Researcher: The target is a GAF domain-containing protein from Cyanobacteriota: MIFIFLNIMNLDLQIQSLIDHAPQDGTTPQIVEAIAPALKLLAEQLEHPEYYILQTLDQSWVIQPFINVDQPQIKKRVIYAFSTVEDALSYTNPDADSQVLAIPLPVTHILFQMVVLEMPDSLCFFETPNNFQSATEIKRSEIQELIQVYLQDYQQRRQSKSRKIPPNIA

The starting minibinder is: MKIRVEYIKEDDKSYLKFYLNDDKLIGILYVDDEDIDEGKYEYEEVEYKKDDIDIAVGELKINGKEKPFKLGIDDDDIYKKLF

The two are predicted to dock like this:
Amino acid sequence: MIFIFLNIMNLDLQIQSLIDHAPQDGTTPQIVEAIAPALKLLAEQLEHPEYYILQTLDQSWVIQPFINVDQPQIKKRVIYAFSTVEDALSYTNPDADSQVLAIPLPVTHILFQMVVLEMPDSLCFFETPNNFQSATEIKRSEIQELIQVYLQDYQQRRQSKSRKIPPNIA
Amino acid sequence: MKIRVEYIKEDDKSYLKFYLNDDKLIGILYVDDEDIDEGKYEYEEVEYKKDDIDIAVGELKINGKEKPFKLGIDDDDIYKKLF
């Protein structure tokens, strides 16, 4: 249980970093705070507080095709996240991928980035070192839908508090 | 703030490891040994900006030319999609 407790405290620190780096416009930090439970719920399905992401030098995330051999007509684009730098590097081809970096990123920040990325369909997290046969998948649509639930609840509460039409008195 | 770059050779692979303030690993780049031997990768000082989440920005010399780089999360529009 100590490991699980440390992960929960780490997730709160990760969320605070997102809030602190948000535009200080009086609105965006509150929105991040409102959707933070969505990011934490998703991150709690995962085993590590940080994962390595493959990027090019211009900060572009490496998006890989995924083809299911049983359904090869279905084309899926995934971003792979690795629990160790060694796994990330072993996945690259040095002869073809010499401009690709392995970057450690907080799990909640990876999930948050999927809000803005439109090309990938899923994140696939390799949880076990040296095991590329099994990954935990979180779909981009799952992330966006969960965030939208919390965002709509926040926006509805804010609208109802700021202006009310007086009740009709008979 | 400074990024230290360390050249590592392990087995048949070579890497540049990027450390923020000497101790936090923030990136690893595969490199070709031939390019290192020819001095194609030079890296001395990196401007670090803390305006963006999980990012370091700087320049890396490749083939005698300075190339800017950004590491970490794409800082364009990450918060704008919330609206």
């Amino acid at each position: 249980m100590i490991f699980i407790f440390l992960n929960i405290m780490n997730l709160d620190l990760q969320i605070q970093s997102l809030i602190d780096h948000a535009p200080q416009d009086g609105t965006t930090p509150q929105i991040v705070e409102a959707i933070a439970p969505a990011l934490k719920l998703l991150a709690e399905q995962l085993e590590h507080p940080e994962y390595y992401i493959l990027q090019t030098l211009d900060q572009s995330w490496v998006i890989q095709p995924f083809i299911n051999v049983d359904q090869p007509q279905i084309k899926k684009r995934v971003i792979y996240a690795f629990s160790t730098v060694e796994d990330a590097l072993s996945y690259t081809n040095p002869d073809a991928d010499s401009q690709v970096l392995a970057i450690p990123l907080p799990v909640t920040h990876i999930l948050f980035q999927m809000v803005v990325l439109e090309m990938p369909d899923s994140l696939c997290f390799f949880e076990t070192p040296n095991n590329f046969q099994s990954a935990t998948e979180i779909k981009r649509s799952e992330i966006q839908e969960l965030i939208q639930v919390y965002l709509q609840d926040y926006q509805q509460r804010r609208q109802s508090k700021s202006r009310k039409i007086p009740p009709n008195i008979a | 703030m400074k990024i230290r770059v360390e050249y590592i050779k392990e087995d048949d692979k070579s890497y540049l490891k990027f450390y923020l303030n000497d101790d936090k690993l923030i990136g690893i780049l595969y490199v070709d040994d031939e390019d290192i031997d020819e001095g194609k990768y030079e890296y001395e000082e990196v401007e670090y900006k803390k305006d963006d989440i999980d990012i370091a920005v700087g320049e890396l010399k490749i083939n005698g030319k300075e190339k800017p780089f950004k590491l970490g999360i794409d800082d364009d529009d990450i918060y704008k999609k919330l609206f």

Modeller: All structures and binding effects here are computed predictions; none is a laboratory measurement.

Researcher: The first mutant changes the binder's K to R at position 50, L to I at 71 and K to I at 81. On the target, K50 grazes H21, L71 rests against L101 and I103, and K81 touches V116 and forms a salt bridge with E118. Explain what this does to binding.

Modeller: It severely impairs predicted binding, leaving no reliable bound structure. Losing the salt bridge or branching a strand residue differently could matter, but the mutations cannot be separated.

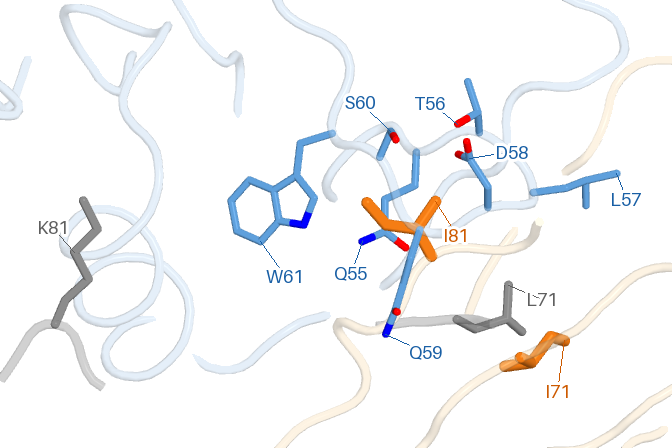
Positions 81 (K to I) and 71 (L to I) are overlaid on the parent's pose near target Q55 to W61, with old side chains gray, new ones orange and target residues blue. Here and below, any dashes link polar atoms that lie close in one sampled model; the description keeps to bonds found in a majority of the models.

Researcher: What do I to A at position 55, K to L at 70 and L to S at 71 do? I55 brushes target Q59, while K70 touches Q59 and pairs its backbone with target L57.

Modeller: They greatly weaken predicted binding, again without a dependable pose. Serine may strip needed hydrophobic bulk from position 71, though either companion could contribute.

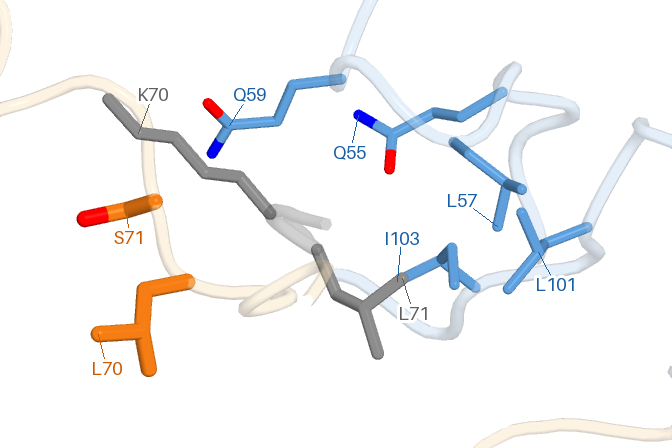
L to S at 71 and K to L at 70 are overlaid on the parent's pose beside target L57, Q59, L101 and I103.

Researcher: So if I introduce I to L at position 26, D to T at 32 and D to F at 54, does binding go down? I26 skims target I103 and P104, and D32 has no lasting contact. D54 meets target L105, P106 and H109, hydrogen bonding to the last.

Modeller: No, predicted binding goes up, and this becomes the parent sequence. L26 keeps the same light contacts, T32 reaches target P94, and F54 lies against target L18, H21 and H109, while binder I53 loses L18 and H109. A ring may suit this partly nonpolar patch better than a charge, but no mutation earns sole credit.

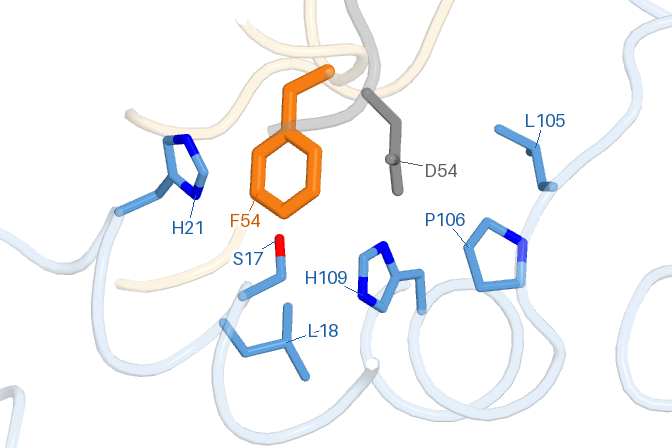
D to F at 54 is shown with target L18, H21, P106 and H109.

Researcher: Could you tell me whether F to I at position 69 improves or spoils binding? F69 sits on a strand against target L57.

Modeller: It improves predicted binding and is carried forward. I69 still touches L57. Binder K70 gains a backbone hydrogen bond to target Q55 and binder I55 settles against target Q59, though binder L71 loses target L101. Isoleucine favors strands and may seat this edge better.

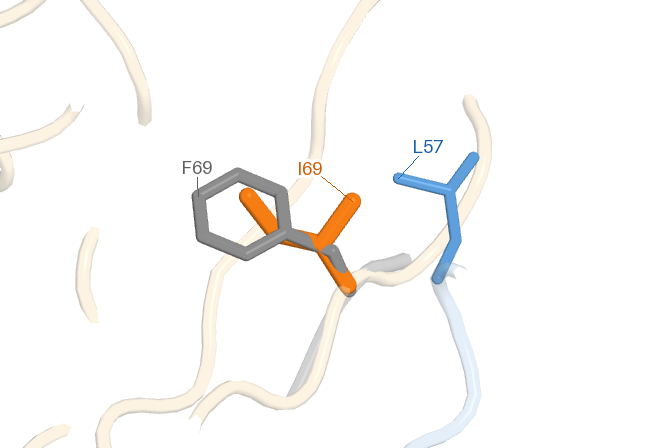
F to I at 69 is shown beside target L57.

Researcher: Do D to L at position 75 and F to L at 83 compromise recognition? D75 has no regular target contact, and F83 leans on target I31.

Modeller: Yes, predicted recognition suffers, so the parent sequence stays. L75 reaches target L18 and F112, but L83 only skims target D25, T27, T28 and I31. Losing the terminal ring may outweigh the added contacts.

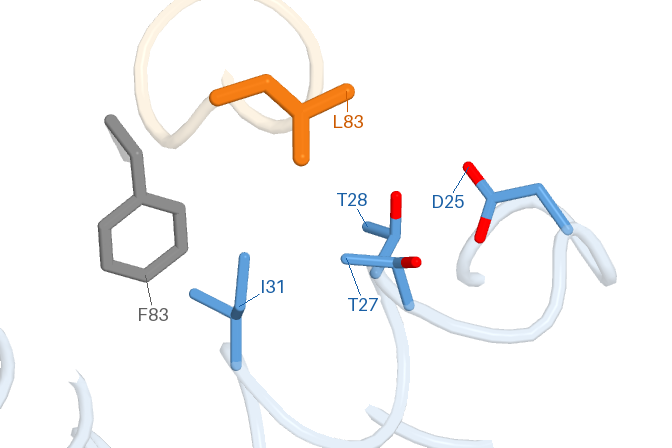
F to L at 83 is shown near target D25, T27, T28 and I31, with the old binder overlaid on the new pose.

Researcher: Explain the effect of L to E at positions 25 and 29, with L to M at 71. L25 touches target P104, L29 meets target Q99 and L101, and L71 now only grazes target Q55, L101 and I103.

Modeller: Predicted binding is badly impaired, and no credible complex emerges. Placing two charges against largely nonpolar surface is a plausible cause, although M71 may share responsibility.

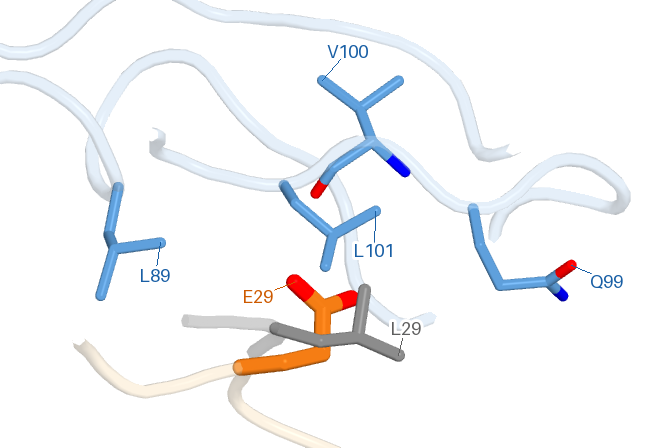
L to E at 29 is overlaid on the parent's pose near target L89, Q99, V100 and L101.

Researcher: What about I to S at position 55 with D to L at 75? I55 rests against target Q59, and D75 has no stable contact.

Modeller: They strengthen predicted binding, giving a new parent sequence. S55 hydrogen bonds to Q59, as does the backbone of binder L71, and L75 covers target L18 and H21. A small hydroxyl seems suited to the glutamine, and leucine to the helical surface. L75 also appeared in a weaker mutant, so its value may depend on its partner mutation.

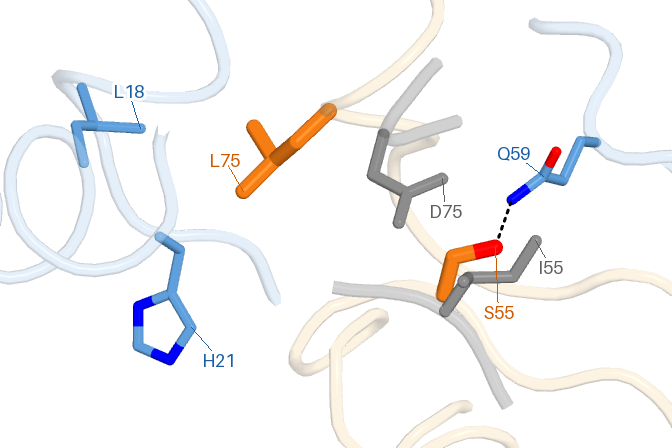
D to L at 75 and I to S at 55 are shown with target L18, H21 and Q59.

Researcher: If I introduce D to M at position 35 and I to V at 78, does binding go down? D35 brushes target P94, and I78 nestles against target F112, Q113 and V116.

Modeller: Yes, predicted binding drops. M35 reaches target Q99 and V78 adds target V115, but binder K70 loses its backbone bond with target Q59. Valine may fill the space less well despite touching more residues, though its effect isn't isolated.

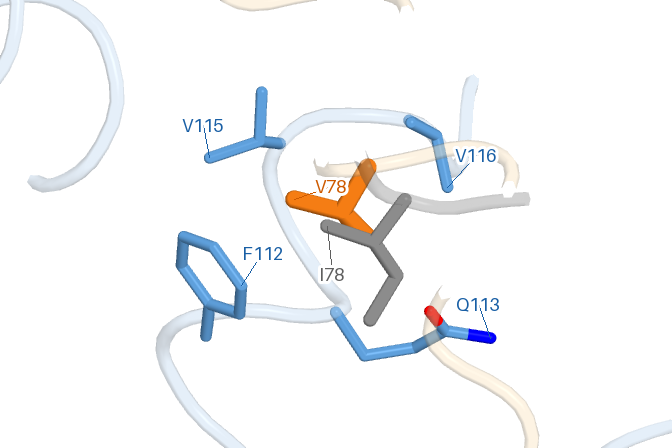
I to V at 78 is shown against target F112, Q113, V115 and V116.

Researcher: Please tell me whether D to N at position 74 helps or spoils binding. This loop residue only skirts target Q59 and Q113.

Modeller: It spoils predicted binding. N74 makes the same faint contacts, while binder T32 loses target D95 and binder Y41 loses target Q99. The local contacts don't explain the decline.

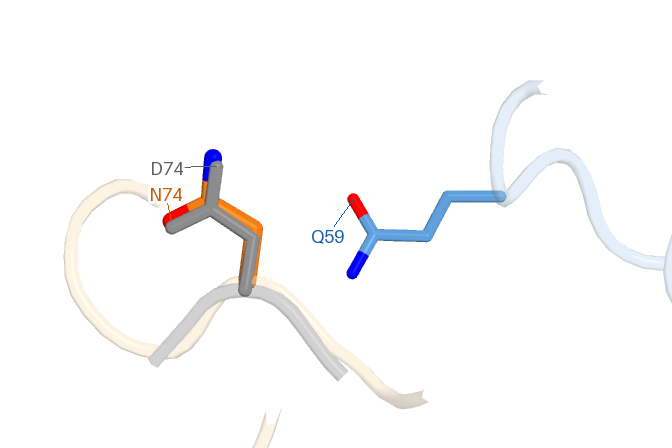
D to N at 74 is shown near target Q59.

Researcher: Do T to V at position 32, K to E at 70 and L to Q at 71 compromise recognition? T32 touches target P94 and D95. K70 pairs its backbone with target L57 and Q59, and L71's backbone bonds to Q59.

Modeller: Yes, predicted recognition is so compromised that no trustworthy pose remains. Backbone bonds can survive substitution, but these side chains may hold the strand in place. E70 might also be repelled by target D58.

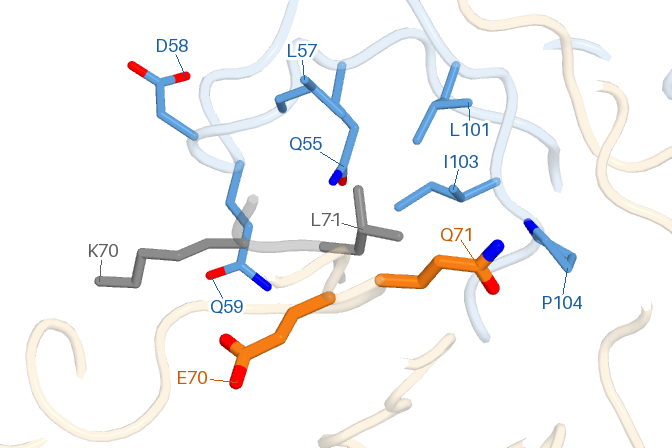
K to E at 70 and L to Q at 71 are shown near target L57, D58, Q59, L101 and I103.

Researcher: Explain what Y to A at position 15 does. Y15 is a strand residue lying against target L89.

Modeller: It sharply impairs predicted binding. A15 has no lasting target contact, and binder Y79 loses target T28. The ring probably covers L89 and may also support the binder's sheet.

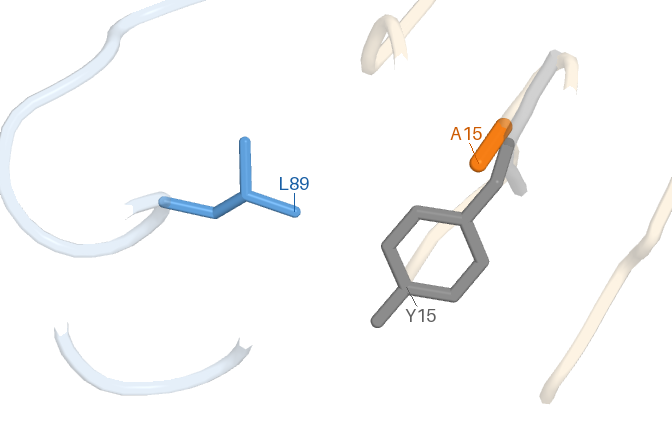
Y to A at 15 is shown beside target L89.

Researcher: What does L to V at position 60 do? L60 sits on a strand without persistent target contact.

Modeller: Nothing notable; predicted binding holds about steady, and the parent sequence is kept. V60 also stays clear of the target, which probably explains the tolerance.

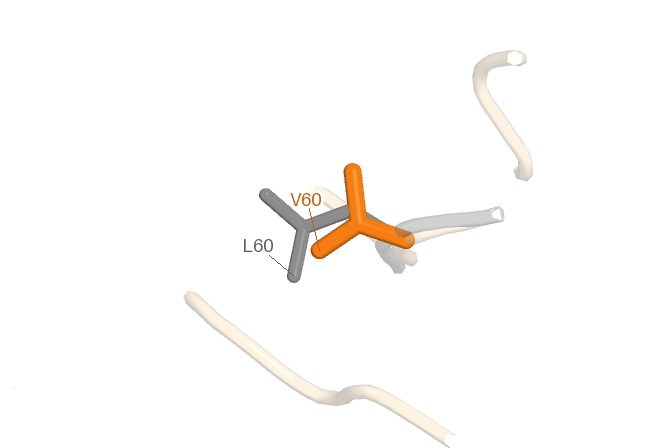
L to V at 60 is shown, with no target residue close enough to draw.

Researcher: With E to D at position 47, I to A at 53 and I to V at 78, does binding go down? E47 has no regular contact, I53 grazes target H21, and I78 meets target F112, Q113 and V116.

Modeller: Yes, it is predicted to drop. D47 remains unengaged, A53 settles on H21 and V78 again adds target V115, but binder S55 and K70 lose hydrogen bonds to target Q59. Both V78 mutants fare worse, which suggests a preference for isoleucine without proving it.

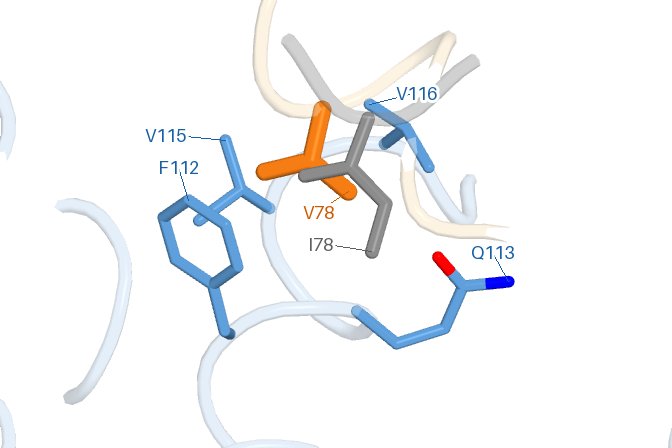
I to V at 78 is shown with target F112, Q113, V115 and V116.

Researcher: Could you say whether F to Y at position 54 improves or spoils binding? F54 now rests against target P106 and H109.

Modeller: It spoils predicted binding. Y54 keeps both contacts and hydrogen bonds to target S17, while binder Y79 loses target T28. The new bond may not repay the cost of taking the hydroxyl out of water.

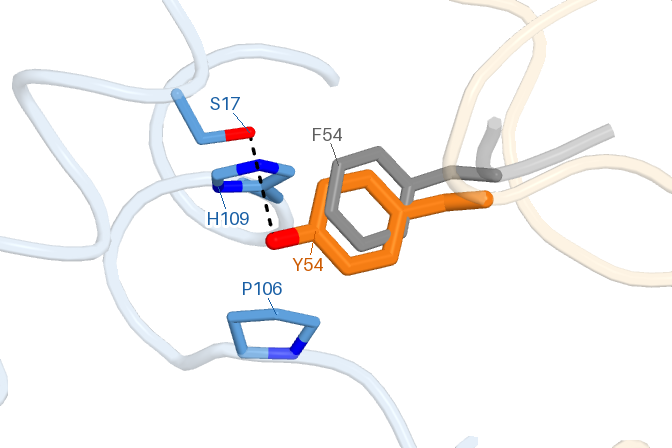
F to Y at 54 is shown with target S17, P106 and H109.

Researcher: Does Y to N at position 30 compromise recognition? Y30 leans on target P94.

Modeller: No, predicted recognition is essentially unaffected, and the parent sequence stays. N30 still touches P94, so this contact apparently needs no ring.

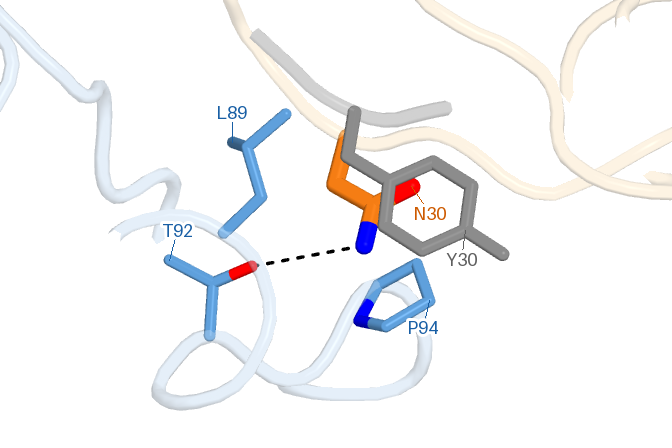
Y to N at 30 is shown near target L89, T92 and P94.

Researcher: Explain what D to P at position 51 and I to F at 69 do. D51 is a loop residue with no stable target contact, and I69 touches target L57.

Modeller: They heavily impair predicted binding. P51 stays unengaged and F69 still meets L57, but binder S55 loses its bond to target Q59. This reverses an earlier beneficial mutation, and proline may additionally strain the loop.

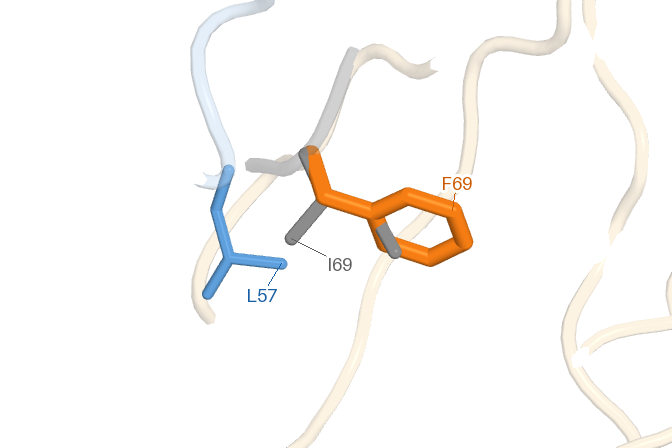
I to F at 69 is shown beside target L57.

Researcher: Which design is best overall?

Modeller: The one carrying L26, T32, F54, S55, I69 and L75. It has a confidently modelled interface and far better predicted binding than the start: MKIRVEYIKEDDKSYLKFYLNDDKLLGILYVTDEDIDEGKYEYEEVEYKKDDIFSAVGELKINGKEKPIKLGIDLDDIYKKLF

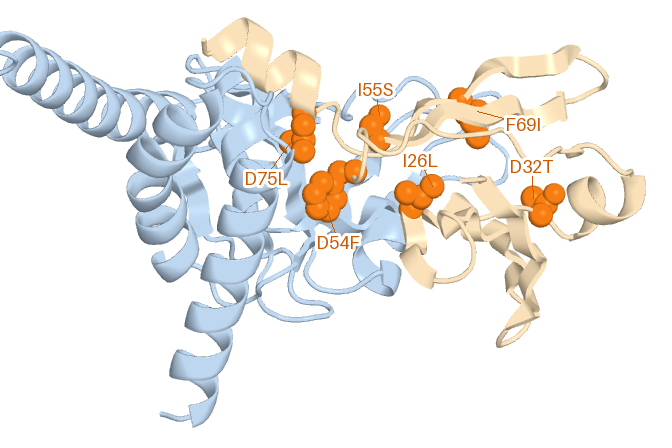
The final complex shows the target in pale blue, the binder in pale orange and the changed side chains as orange spheres.

Researcher: What does this target want from a binder?

Modeller: The predictions favor backbone pairing supported by hydrophobic side chains. Binder I28 pairs with target A102, and binder positions 70 to 72 bond to target Q55, L57 and Q59, with isoleucine preferred at 69 and a small hydroxyl at 55. Binder Y15 covers target L89, while F18 and L29 meet target L101.

Against the target's helices, they favor phenylalanine over tyrosine at binder position 54, beside target H109, and nonpolar bulk from binder L75, I78, Y79, L82 and F83 over target L18, I31, F112 and V116. The untested contacts rest on the modelled structure alone.

Binder positions 30 and 60 tolerate the mutations tried, whereas alanine at 15 and asparagine at 74 are disfavored. On evidence from combined mutations only, the predictions also discourage charges at 25 and 29, smaller residues at 78 and 83, and replacing L71.